# A nanobody against the loops of a pentapeptide repeat protein

How does a binder grip a run of loops that mixes flexible, positively charged arginines with greasy leucines and tiny alanines and glycines? Charge, hydrophobic surface and polar backbone all lie close together, and each calls for a different partner. The target is a pentapeptide repeat-containing protein from Actinomycetes, possibly just one domain of it, and the binder is a nanobody. All structures and outcomes here are computed, and none has been checked by experiment.

Target sequence: LLLKTSELARAKAPGRKKNPRGAALRGARLSGANLRGANLRGAYLIAADLSRADLRTADLIGADLRDANLRGADLRGAVFLTQPQLNAAHGDPKTHIPPPLTRPTHWT

Starting nanobody: QVQLVESGGGLVQPGGSLRLSCAASRSISGAIYVGWYRQAPGKERESVASHLPDGKTNYADSVKGRFTISRDNAKNTVYLQMNSLKPEDTAVYYCTTLGRNSPGPSWGQGTQVTVSS

Numbering runs sequentially along each chain rather than following an antibody scheme. Every mutation is in the binder, and the starting design is the first running best.

## 1. S50Q and P105Y

S50 in CDR2 lies against target R29 and hydrogen-bonds to its backbone, while P105 in CDR3 rests on target A24 and L25. The binder bearing S50Q and P105Y is predicted to underperform the running best by a wide margin. No reliable pose emerges. Both replacements are larger, so crowding is a plausible cause.

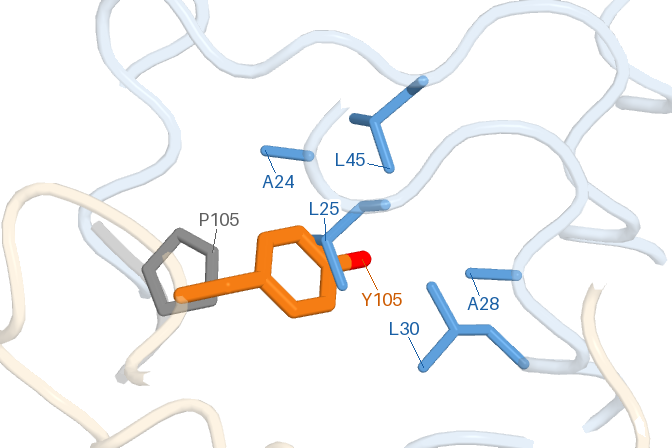
P105Y overlaid on the earlier pose near target A24 and L25, with the old side chain gray, the new one orange and target residues blue. Here and below, any dashes link polar atoms that lie close in one sampled model; the discussion ignores those that don't recur across predictions.

## 2. S50V, L98I, R100G and P105G

Alongside S50 and P105, this mutant changes two CDR3 residues: L98, which grazes target L25 and L40, and R100, which touches target A38 and hydrogen-bonds to the backbone of R36 and N39. Basically, these mutations push predicted binding downward. The binder docks differently, with V50 on target N34, I98 on L30 and the G105 backbone bonded to R29. G100 makes no lasting contact, and losing that anchor may contribute.

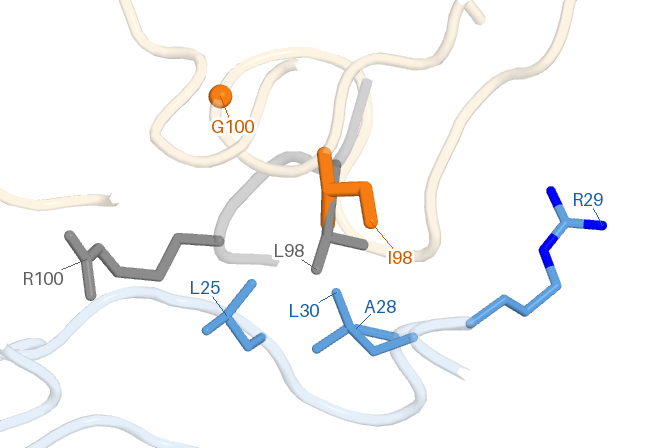
R100G and L98I near target L25 and L30, with the old binder overlaid on the new pose.

## 3. K56H and N58H

In CDR2, K56 sits near the like-charged target R52, and N58 leans on target R29. K56H and N58H leave the binder's predicted hold on the target much looser. The mutant cannot be placed with confidence. Any relief of charge repulsion seems to be outweighed, perhaps by the poor fit of rigid rings.

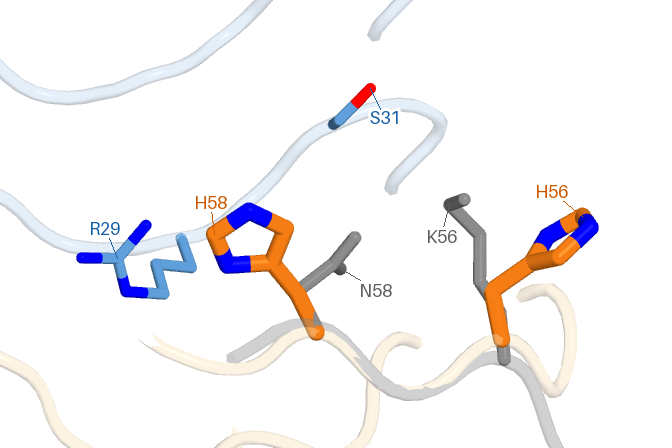
N58H and K56H overlaid on the earlier pose near target R29 and S31.

## 4. R100F and N101F

R100 engages target R36, A38 and N39, while its neighbor N101 only brushes target G37 and N39. Relative to the running best, R100F and N101F greatly weaken the computed association. No dependable pose is found. Phenylalanine side chains cannot hydrogen-bond, which probably suits this stretch of polar backbone poorly.

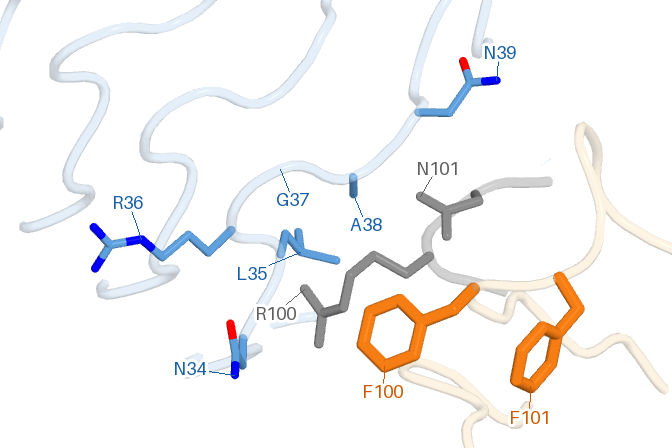
R100F and N101F overlaid on the earlier pose beside target N34 through N39.

## 5. I32Q, L52V, Y59I and P103A

I32 in CDR1 contacts target L35, and L52 in CDR2 contacts target A33. Y59 skims target R29, and P103 skims N39 and R41. Once these four mutations are introduced, the modelled interaction weakens sharply, leaving no trustworthy pose. A polar residue at 32 and a shorter one at 52 could both erode hydrophobic packing, though neither is tested alone.

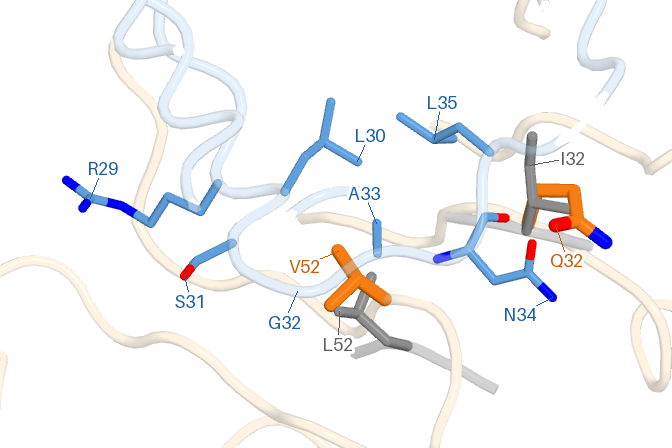
I32Q and L52V overlaid on the earlier pose near target A33 and L35.

## 6. S102V and P105I

S102 makes a backbone hydrogen bond to target N39, and P105 covers target A24 and L25. With S102V and P105I in place, the target is predicted to be engaged worse than by the running best. V102 loses steady contact, and I105 reaches only L25. The pose shifts, and binder R100 gains a bond to the target N34 backbone, but binder Y33 leaves L25 and framework Y37 loses its bond to the target A28 backbone. The branched side chains may reshape CDR3 enough to disturb these distant contacts.

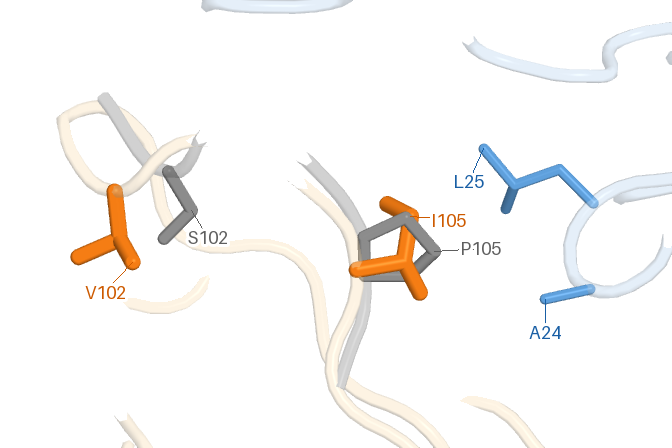
P105I and S102V near target A24 and L25, with the old binder overlaid on the new pose.

## 7. Y33H and R100E

Y33 in CDR1 spans target L25, A28 and L30, and R100 bonds to the target R36 backbone. The binder bearing Y33H and R100E falls far short of the running best in the prediction, with no credible pose. Histidine offers less hydrophobic surface, and glutamate cannot donate a side-chain hydrogen bond to a carbonyl. Either could matter.

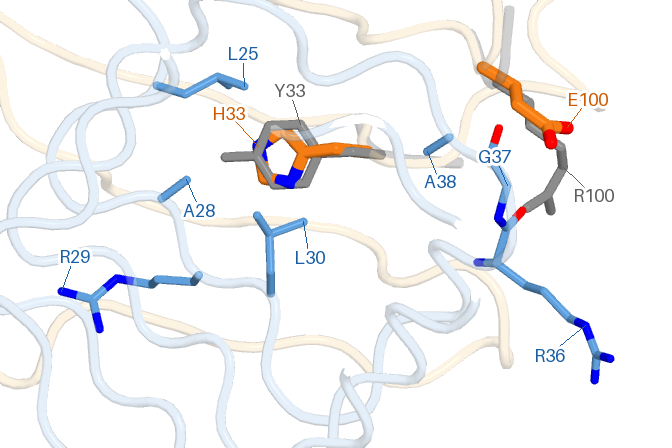
R100E and Y33H overlaid on the earlier pose near target L25, L30 and R36.

## 8. L52M and R100K

L52 touches target A33, and R100 holds target R36, A38 and N39. Basically, L52M and R100K push expected binding downward. Yet K100 keeps the arginine's contacts, and M52 adds target L30 to A33. The contacts do not explain the decline.

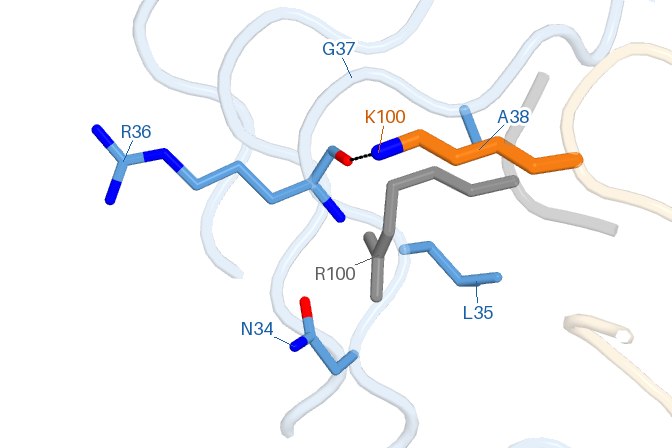
R100K beside target R36, G37 and A38.

## 9. L52H and S102T

L52 rests on target A33, and S102 bonds through its backbone to target N39. L52H and S102T leave the modelled hold far looser than that of the running best, and the docking is unresolved. A polar ring may be a poor partner for alanine's methyl group, although the added branch at 102 could also be responsible.

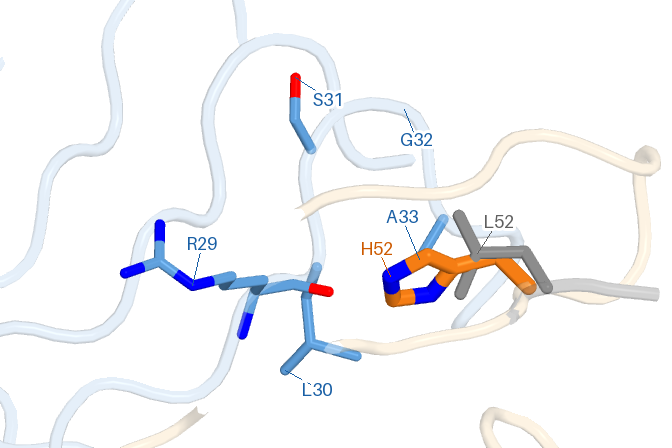
L52H overlaid on the earlier pose beside target R29 through A33.

## 10. I32R and N58E

I32 lies against target L35, and N58 against target R29. Relative to the running best, I32R and N58E severely weaken the predicted association. No convincing pose appears. Glutamate might be expected to pair with R29, but any such benefit may be swamped by putting a charge against the leucine.

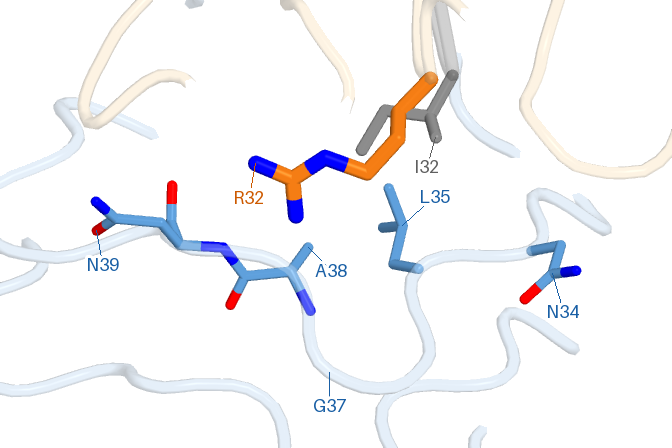
I32R overlaid on the earlier pose near target L35 and A38.

## 11. K56R and G104V

K56 is close to target R52, and G104 in CDR3 has no stable target contact. Once K56R and G104V are introduced, the predicted interaction strengthens, and this mutant becomes the running best.

R56 lies on target G32 and hydrogen-bonds to its backbone, which a glycine leaves accessible. V104 stays off the target, but CDR3 contacts change: R100 gains a bond to the target N34 backbone, P103 settles on target N39, and N101 replaces S102 in bonding to N39. Framework E44 loses its salt bridge to target R26. The gain could come from arginine's extra hydrogen-bond donors, from valine restricting the loop, or from both.

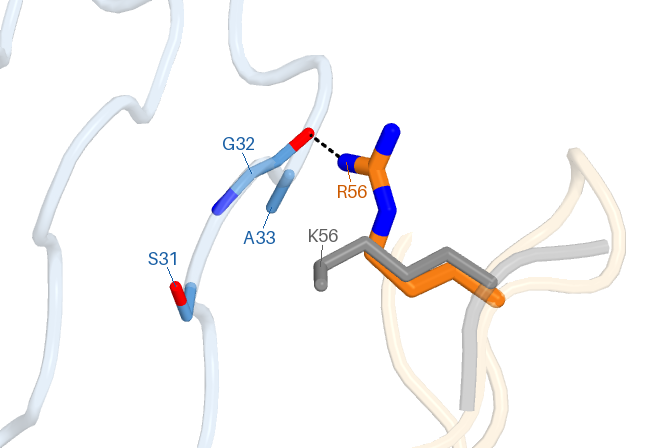
K56R beside target S31, G32 and A33.

## 12. P53S, D54N, N101D and P103G

P53 and D54 in CDR2 make no steady target contact. N101 bonds through its backbone to target N39, and P103 now covers target N39, L40 and R41. With all four mutations in place, the target is predicted to be engaged better than by the running best, so they are carried forward.

N54 hydrogen-bonds to the target G32 backbone, while S53 stays clear. D101 keeps the N39 bond, and G103 adds a backbone-to-backbone bond with N39. Binder L52 gains target L30, and R100 loses target A38. R56 moves its bond to the target S31 backbone and sits near target R52. Asparagine has a side-chain NH that aspartate lacks, and glycine a backbone NH that proline lacks, so new donors are a plausible explanation, though no mutation is isolated.

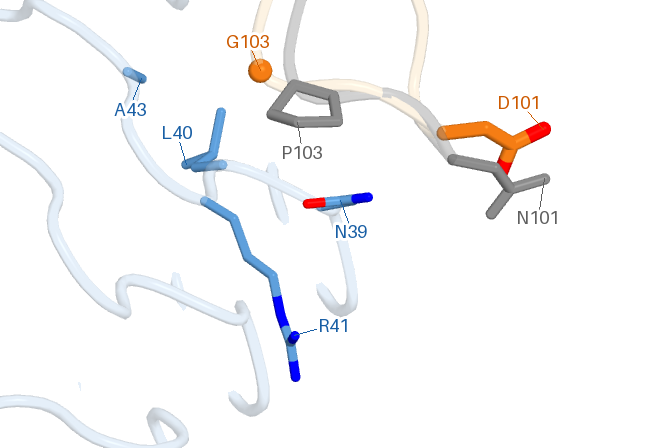
P103G and N101D near target N39, L40 and R41.

## 13. S50F, Y59L, L98P and G103A

S50 bonds to the backbone of target R29, which Y59 just grazes. L98 now rests on target L25, and G103 bonds to target N39. The binder bearing these mutations is predicted to underperform the running best.

F50 spreads over target A28, R29 and L30 without the hydrogen bond, L59 remains marginal, and P98 loses contact. A103 keeps its bond and adds target L40. In the shifted pose, binder S47 and N58 gain bonds to the target backbone, but Y33 and Y37 lose target A28 and R100 loses N34. The new contacts apparently do not compensate for those displaced.

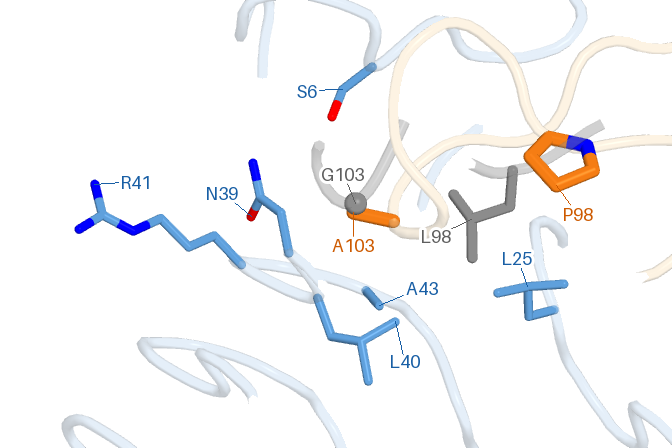
G103A and L98P near target L25, N39 and L40.

## 14. I32L and L98Y

I32 meets target L35, and L98 meets target L25. Basically, I32L and L98Y push computed binding steeply downward, and no pose can be assigned with confidence. Tyrosine may be too large for position 98, though even the isomer swap at 32 could spoil a close fit.

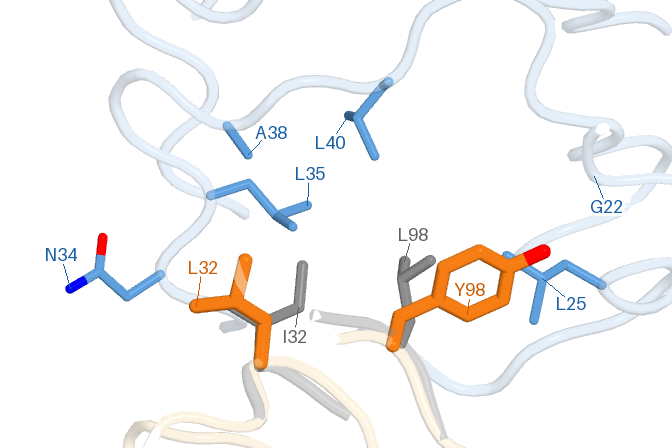
L98Y and I32L overlaid on the earlier pose near target L25 and L35.

## 15. Y33W, L52I, Y59H and G103P

Y33 covers target L25, A28 and L30, and L52 touches L30 and A33. Y59 skims target R29, and G103 bonds to N39. These mutations leave the predicted hold much looser.

W33 keeps the tyrosine's contacts and adds a bond to the target R29 backbone. I52 trades target L30 for G32, H59 stays peripheral, and P103 covers target N39 through R41 without the bond. Binder Y37, N54 and R56 lose their bonds to the target backbone at A28, G32 and S31, respectively. That thinned network probably outweighs the tryptophan's extra bond.

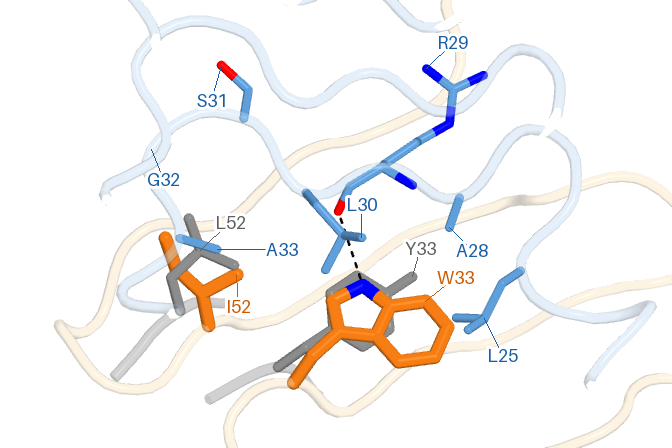
Y33W and L52I near target L25, L30 and A33.

## 16. A31L and G99S

Neither A31 in CDR1 nor G99 in CDR3 touches the target consistently. Relative to the running best, A31L and G99S leave the predicted association about the same, and they are not kept. Both new residues stay off the target, which likely explains the tolerance. Binder R100 regains target A38, while Y33 loses target A28.

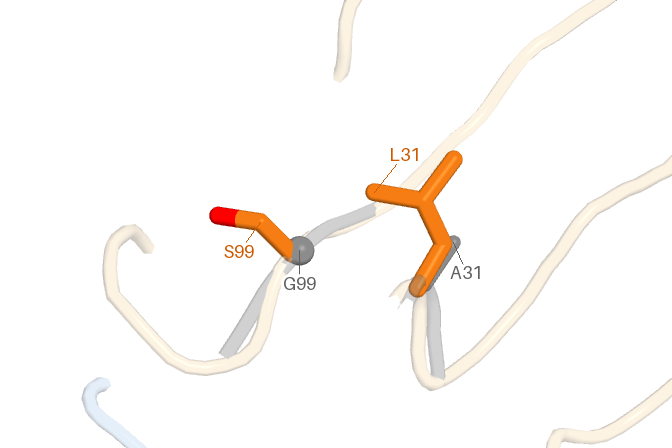
A31L and G99S, with no target residue close enough to be drawn.

## 17. Y33M, S50E, L52V and D101Q

Y33 and L52 cover target L25, A28, L30 and A33 between them. S50 bonds to target R29, and D101 to N39. Once these mutations are introduced, the modelled interaction weakens greatly.

E50 adds a salt bridge to target R29, V52 and Q101 keep the earlier contacts, and M33 misses target A28. Binder S53 and N54 gain bonds to the target backbone, but framework Y37 loses both of its own, to target R26 and A28, and S47 no longer lies against R29. Loosening the framework's grip may cost more than the salt bridge returns.

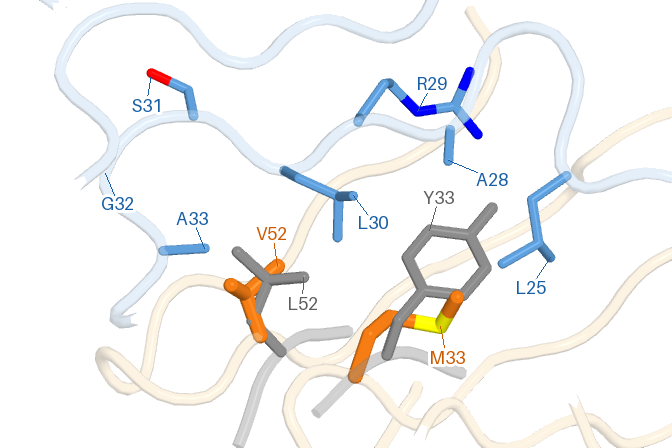
L52V and Y33M near target L25, L30 and A33.

## What the target wants

The best design overall is mutant 12, carrying P53S, D54N, K56R, N101D, P103G and G104V. It is predicted to bind far better than the start, with moderate confidence in the interface.

Final nanobody: QVQLVESGGGLVQPGGSLRLSCAASRSISGAIYVGWYRQAPGKERESVASHLSNGRTNYADSVKGRFTISRDNAKNTVYLQMNSLKPEDTAVYYCTTLGRDSGVPSWGQGTQVTVSS

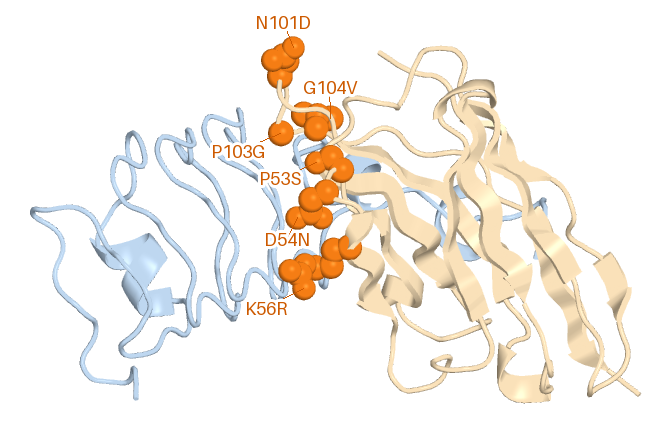
The whole final complex, with the target pale blue, the binder pale orange and side chains that differ from the start as orange spheres.

The predictions favor hydrogen bonds to the target's loop backbone. Binder Y37 serves target R26 and A28, S50 serves R29, R56 and N54 serve S31 and G32, and R100 serves N34 and R36. The binder's main chain at 100, 101 and 103 meets target N39, with glycine at 103 supplying an NH that proline cannot. Small or medium polar residues, S47, S50 and N58, surround target R29.

They also favor closely fitted hydrophobic contacts: binder I32 on target L35, Y33 across L25, A28 and L30, L52 on L30 and A33, and L98, P105 and W107 around A24 and L25.

Because mutations always come in groups, the cautions are tentative. The predictions argue against polar or charged residues at binder 32 and 52, larger ones at 50, and replacing Y33, L98, R100 or P105. Acids placed against target R29 rescue neither mutant that carries one. Above all, they disfavor changes that cost Y37 its backbone bonds, even when new contacts appear elsewhere.